The surface this nanobody covers on the phosphocarrier protein NPr is formed by two helices and their adjoining loops, where acidic side chains lie beside a patch of phenylalanine and alanines. All structures and binding changes here come from a computational model that evaluates predicted interfaces, and none is measured.

Target sequence: MTKFSLEIVNIKGLHARASAKLVEVVEGFDASAEVSKDGMSASGDSIMGLLMLAASKGSFIEVETDGPDADALAEALTALVANRFGEET

Starting binder: EVQLLESGGGEVQPGGSLRLSCAASGFTKSDYAMSWYRQAPGKQREWVSVISRRGRTSYAESVKGRFTISRDNAKNTLYLQMSSLRAEDTAVYYCAKPAGRDGRLGYYWGQGTLVTVKP

Predicted starting complex, target first:
Amino acid sequence: MTKFSLEIVNIKGLHARASAKLVEVVEGFDASAEVSKDGMSASGDSIMGLLMLAASKGSFIEVETDGPDADALAEALTALVANRFGEET
Amino acid sequence: EVQLLESGGGEVQPGGSLRLSCAASGFTKSDYAMSWYRQAPGKQREWVSVISRRGRTSYAESVKGRFTISRDNAKNTLYLQMSSLRAEDTAVYYCAKPAGRDGRLGYYWGQGTLVTVKP
């Protein structure tokens, strides 16, 4: 079980396309993720749940990964967020 | 003692291919997620790919479809097969092992192997 904090750095934040990219990464590993912000949480496999967090640029999300690949999932999610979910801005 | 030694770098033309290797000692590769990073001159070190303990893989968007990470547990060796190389792939490539259960405590790095894609 791995828990860490990530800063949202893309202009649009955790919007629909970014949430879809996050779900895609989560579903690629033998692991699960729970994402939380401001006392709300969502499963890392739920685009709608992630959208409800309303995580904007400059805010932090807390992530907890669990399962056999929890560490690899944590690394991939850290890189995804740091790379602005593949967005130029 | 954890030791990582990258090899296989060199000069290639755009569109070319290379396979990088990372020989490891001091731990069992299948017990950890293993990754490749790269650093171009004057830029920050950039994540490239990871292979999980269960053999699952993920890639940076910039290399997806062109690079393949793999490992040979019998040889305790990590590989990065690179194809359709572009000038922006020029960098020193590092294999990495997390220092603790994950990379939050930092990583062990090798010395790196230089890949140069000449126009």

Numbering runs sequentially along each chain and follows no antibody scheme. At the start, the binder's CDR2 loop lies over target Phe29, Asp30 and Asp69, while CDR1, CDR3 and the framework meet at target Glu75. Each mutant is made from the best design so far, the parent sequence, and compared with it.

## Mutant 1: V50F

V50F, applied to this binder, yields a much looser predicted binder of NPr. In the parent sequence, Val50 of CDR2 sits among target Phe29, Ala72 and Glu75. With phenylalanine the model finds no reliable pose, which suggests that the ring is too large for this space.

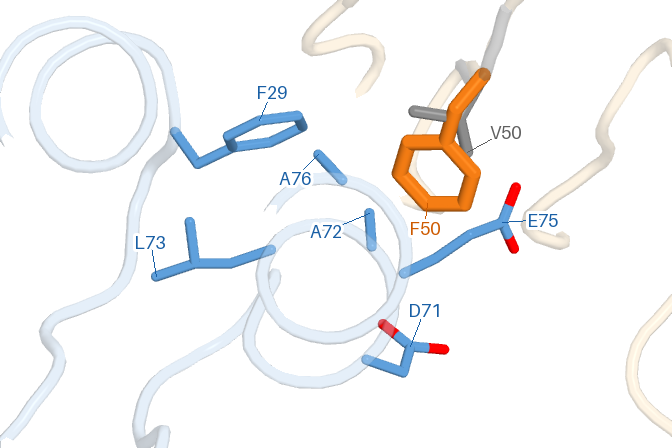
V50F laid onto the parent pose, with the old side chain gray, the new one orange, and target residues including Phe29, Ala72 and Glu75 blue. Dashes in these pictures mark polar contacts in a single prediction; some don't hold up in repeat predictions, and the text doesn't count them.

## Mutant 2: R56N and S58F

R56N with S58F is a large loss for predicted binding. Binder Arg56 and Ser58, both in CDR2, rest against target Phe29, and Arg56 also hydrogen-bonds to the backbone of target Gly28. The double mutant cannot be placed with confidence, and this result alone does not separate the two substitutions.

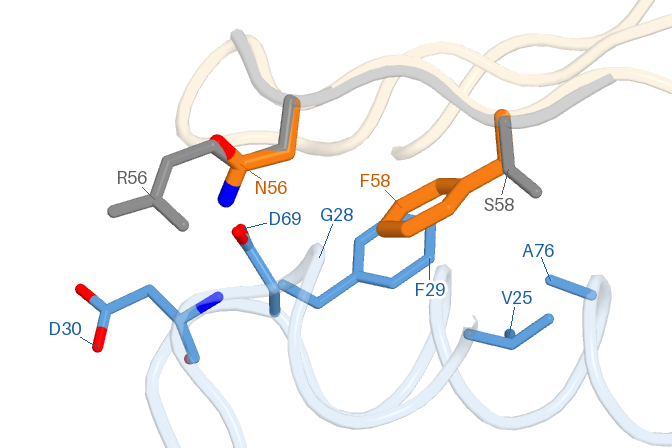
R56N and S58F overlaid on the parent pose, near target Gly28 and Phe29.

## Mutant 3: S52V and R54Y

Checked in silico, S52V with R54Y looks like a severe downgrade. In CDR2, Ser52 hydrogen-bonds to target Asp69, while Arg54 forms a salt bridge with target Asp30 and lies along Pro68 and Asp69. Valine lacks the hydroxyl and tyrosine lacks the charge, so either could explain why no convincing complex emerges.

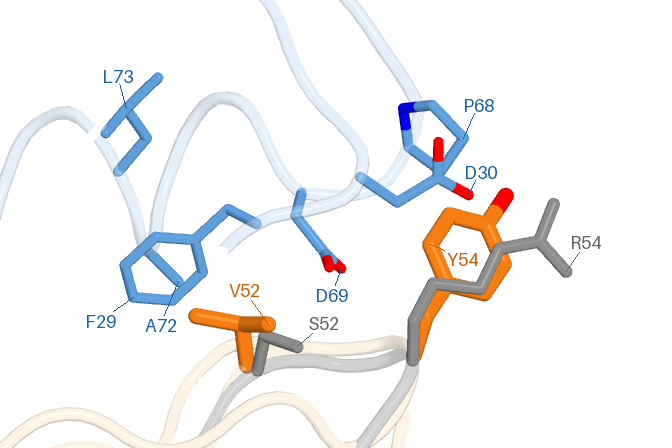
S52V and R54Y overlaid on the parent pose, beside target Phe29, Asp30, Pro68 and Asp69.

## Mutant 4: R56N

R56N alone yields a binder predicted to hold the target more tightly. Asn56 keeps the contact with target Phe29 and trades arginine's hydrogen bond to the Gly28 backbone for one to Asp69. The shorter side chain may fit this edge more easily. The result also points to S58F as the damaging substitution in mutant 2. R56N enters the parent sequence.

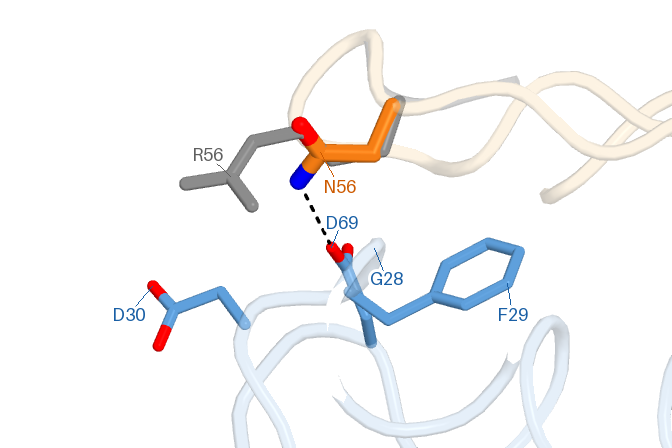
R56N with target Gly28, Phe29 and Asp69.

## Mutant 5: S35Y

S35Y is a heavy loss for modelled binding. Ser35 in CDR1 hydrogen-bonds to target Glu75, and the mutant has no dependable pose. Tyrosine also offers a hydroxyl, but carries it on a long, rigid side chain that probably overshoots the carboxylate and crowds its neighbours.

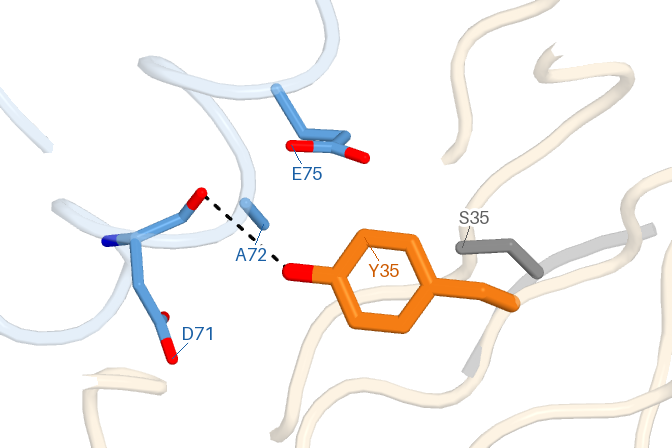
S35Y with target Asp71, Ala72 and Glu75.

## Mutant 6: N56I

In silico, N56I looks like a major downgrade. Isoleucine cannot make the hydrogen bond from binder Asn56 to target Asp69, and the binder no longer settles into a clear position. A branched, nonpolar group may be hard to accommodate beside that carboxylate, even with target Phe29 nearby.

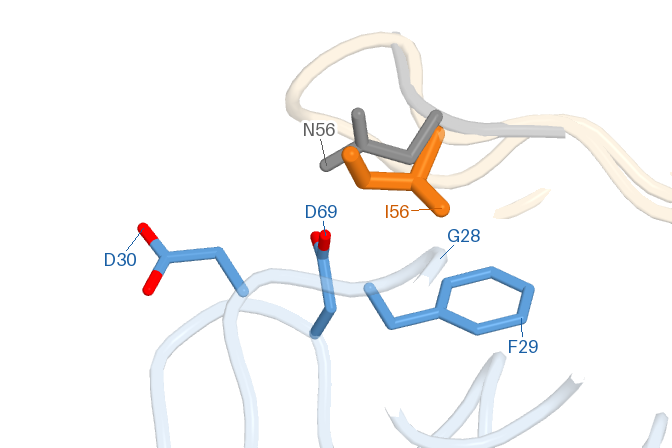
N56I overlaid on the parent pose, near target Phe29 and Asp69.

## Mutant 7: S52T

S52T yields a far weaker binder in the model. Binder Ser52 fits against target Phe29 and Asp69 and hydrogen-bonds to the latter. Threonine keeps the hydroxyl and adds only a methyl group, yet no reliable pose remains, suggesting very little spare room.

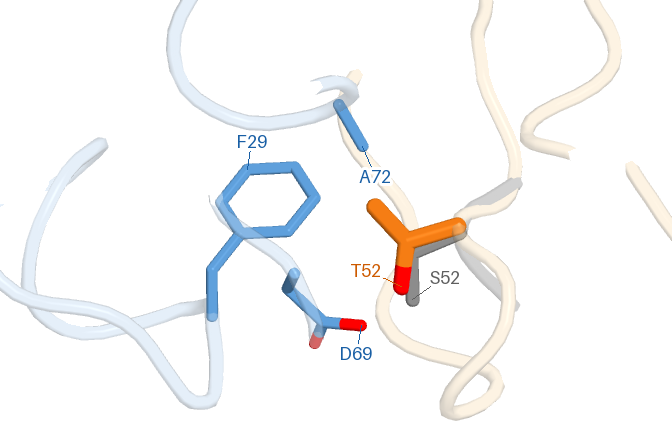
S52T overlaid on the parent pose, among target Phe29, Asp69 and Ala72.

## Mutant 8: S58I

S58I is a large computed loss for binding. Binder Ser58 touches target Phe29, whereas Ile58 meets target Ala76 and Leu80 in a different pose. The larger side chain seems not to fit the original arrangement, and its new hydrophobic contacts do not compensate.

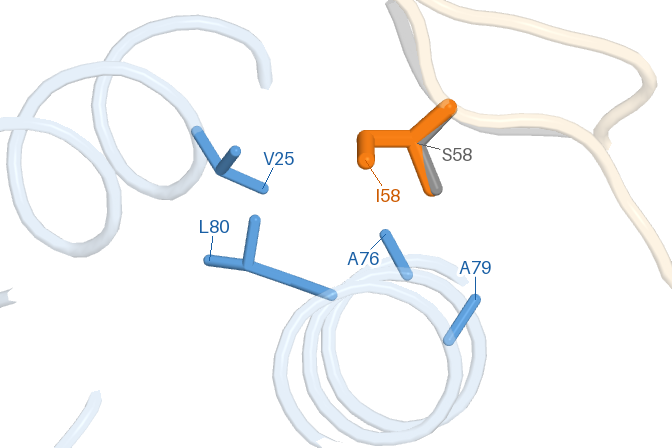
S58I with the parent binder laid onto the new pose, near target Ala76 and Leu80.

## Mutant 9: N56G

Checked computationally, N56G looks like a wash. Gly56 loses the hydrogen bond to target Asp69 and only grazes that residue, Gly28 and Phe29. Elsewhere, binder Arg54 gains packing against target Asp30 and binder Glu61 against target Gly86, while binder Val50 loses target Ala72.

These changes may offset one another, but the Asn56 hydrogen bond appears dispensable, so R56N may help partly by removing arginine. The parent sequence keeps Asn56.

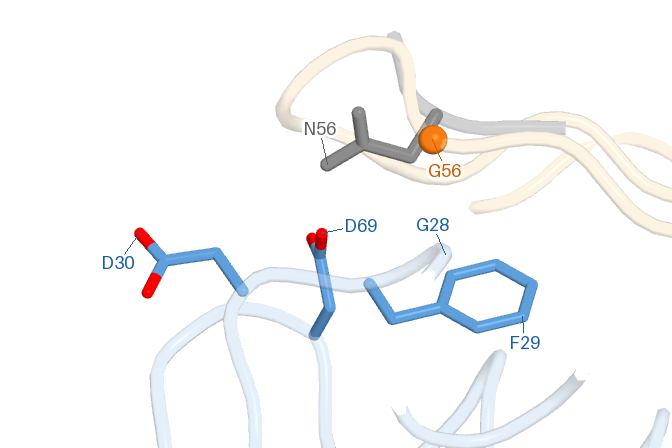
N56G with target Gly28, Phe29 and Asp69.

## Mutant 10: S58L

S58L, applied to the parent sequence, is expected to bind much more loosely. Serine's contact with target Phe29 gives way to a complex the model cannot define. Leucine branches farther from the backbone than isoleucine and also fails, so bulk or lost polarity is a likelier cause than one particular shape.

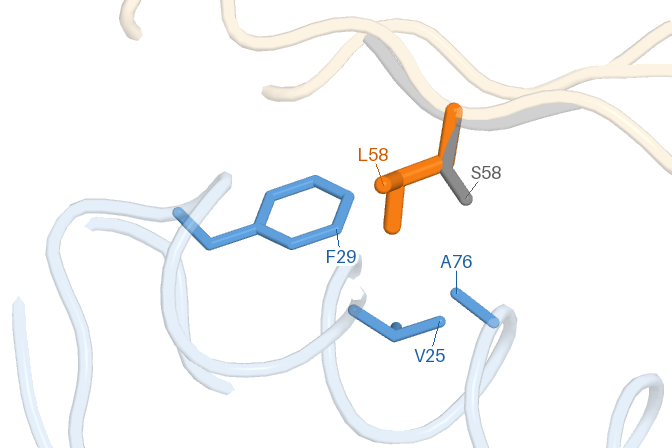
S58L overlaid on the parent pose, near target Val25, Phe29 and Ala76.

## Mutant 11: Y107H

Y107H is a gain for predicted binding. Both tyrosine and histidine at this CDR3 position hydrogen-bond to target Glu75. With histidine, binder framework residue Tyr37 also packs against Glu75 and hydrogen-bonds to it, while binder Arg53 loses a hydrogen bond to the backbone of target Pro68. The smaller ring may let Tyr37 reach the carboxylate, giving that charge another polar partner. Y107H is carried forward.

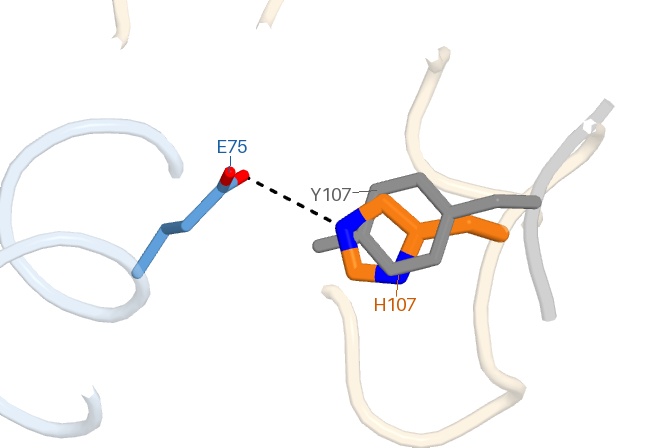
Y107H with target Glu75.

## Mutant 12: R53G and T57S

In silico, R53G with T57S looks like an upgrade. In CDR2, Arg53 leans on target Pro68, whereas Gly53 has no lasting contact. Position 57 only brushes target Phe29 with either side chain. Binder Ala33 gains packing against target Asp71, while binder Val50 loses target Phe29 and binder Arg54 loses its backbone hydrogen bond to target Asp69.

These contacts do not explain the improvement, and neither substitution can take the credit alone. Both join the parent sequence.

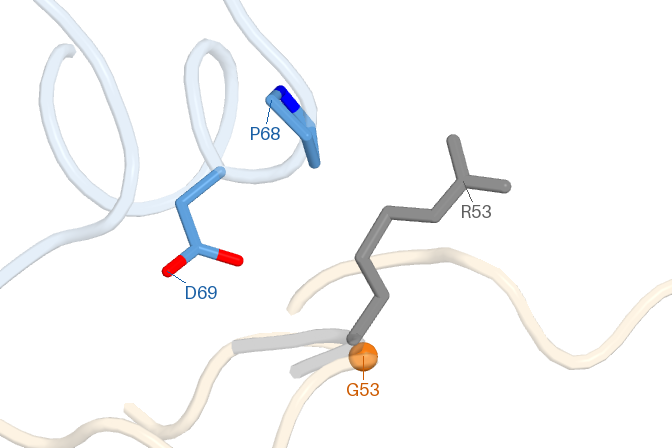
R53G with target Pro68 and Asp69.

## Mutant 13: S52T and N56G

S52T with N56G yields a much looser computed binder. The pose shifts, both positions lose their hold on target Phe29 and Asp69, and binder Ala33 comes away from target Asp71 and Ala72. The earlier single mutants implicate threonine, and freeing space at position 56 does not rescue it.

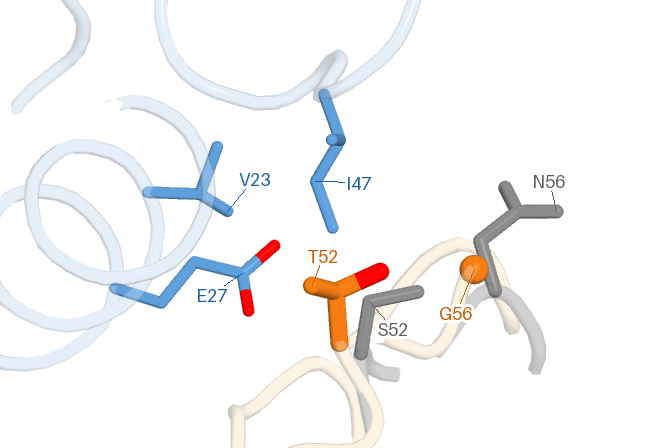
S52T and N56G with the parent binder laid onto the new pose, showing target Val23, Glu27 and Ile47.

## Mutant 14: S35R and S52K

S35R with S52K is a steep loss for binding in the model. Binder Ser35 and Ser52 hydrogen-bond to target Glu75 and Asp69 respectively. Positive side chains could in principle pair with these acids, but no credible pose results. Their length probably outweighs any charge attraction, though their separate effects are unknown.

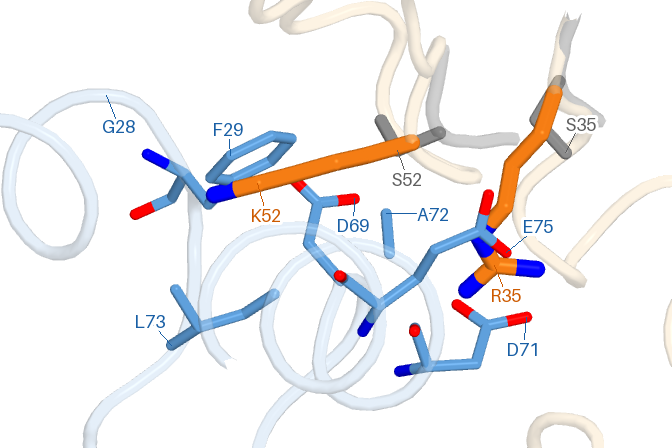
S35R and S52K overlaid on the parent pose, near target Phe29, Asp69 and Glu75.

## Mutant 15: S57T and S58F

Checked in silico, S57T with S58F looks like a sharp downgrade. Binder Ser57 lies at the fringe of target Phe29 and Ser58 sits against it, while the mutant's placement is uncertain. Because Thr57 is present in earlier parent sequences, Phe58 is the likelier cause.

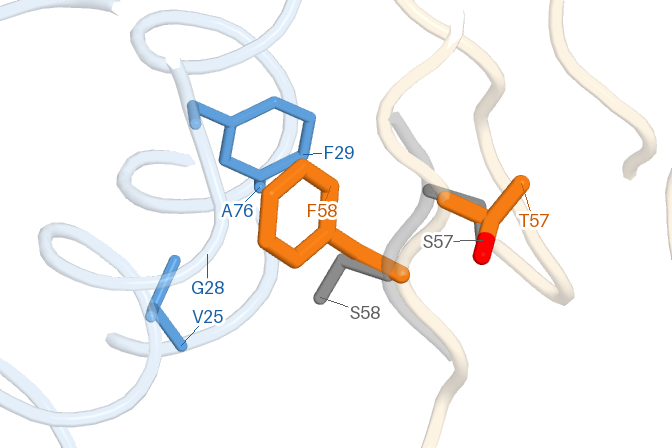
S57T and S58F overlaid on the parent pose, near target Val25, Phe29 and Ala76.

## Mutant 16: S52R

S52R yields a binder with far lower predicted affinity. It replaces the compact serine against target Phe29 and Asp69, and no trustworthy pose is found. Arginine's charge complements Asp69, but the site appears too tight for it, consistent with every other substitution tried here.

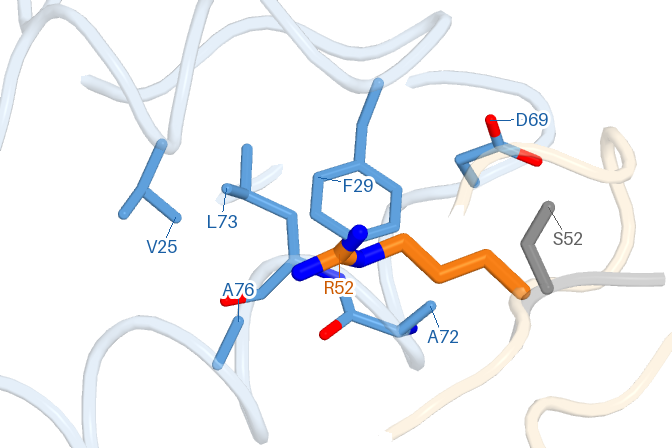
S52R overlaid on the parent pose, among target Phe29, Asp69 and Ala72.

## The best design and what NPr wants

The top-ranked design is mutant 12, which carries R53G, R56N, T57S and Y107H. It is predicted to bind far better than the starting sequence, and its interface is modelled with confidence.

Final binder: EVQLLESGGGEVQPGGSLRLSCAASGFTKSDYAMSWYRQAPGKQREWVSVISGRGNSSYAESVKGRFTISRDNAKNTLYLQMSSLRAEDTAVYYCAKPAGRDGRLGHYWGQGTLVTVKP

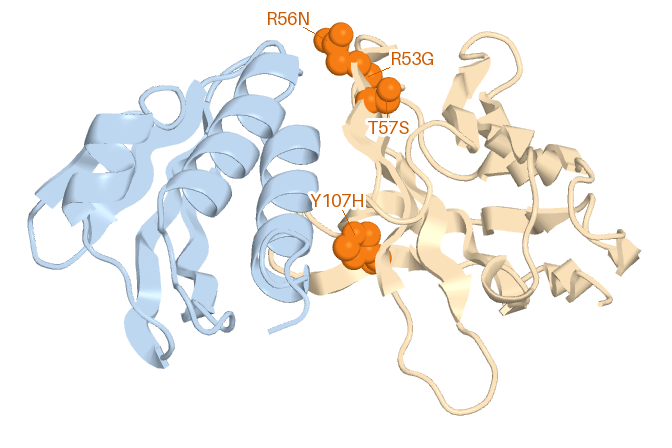
The final complex, with the target pale blue, the binder pale orange, and side chains that differ from the start as orange spheres.

The predictions favor surrounding target Glu75 with hydrogen-bond partners: binder Ser35, Tyr37, Trp47 and His107. Along the same helix, binder Ala33 and Val50 fit compactly against target Ala72, and Trp47 covers target Ala76 and Ala79. Salt bridges join binder Arg54 to target Asp30 and binder Glu61 to target Lys21, while binder Arg101 and Asp102 reach the target's N-terminus.

Around target Phe29 and Asp69, the predictions favor small binder side chains: serine at 52 and 58, and asparagine or glycine at 56. Gly53 and Ser57 are supported only as a pair. The model disfavors aromatic rings at 35 and 50, isoleucine at 56, bulky hydrophobic residues at 58, and even one added methyl at 52. Although this surface is acidic, long positive side chains are predicted to be poor replacements for the serines that hydrogen-bond to it.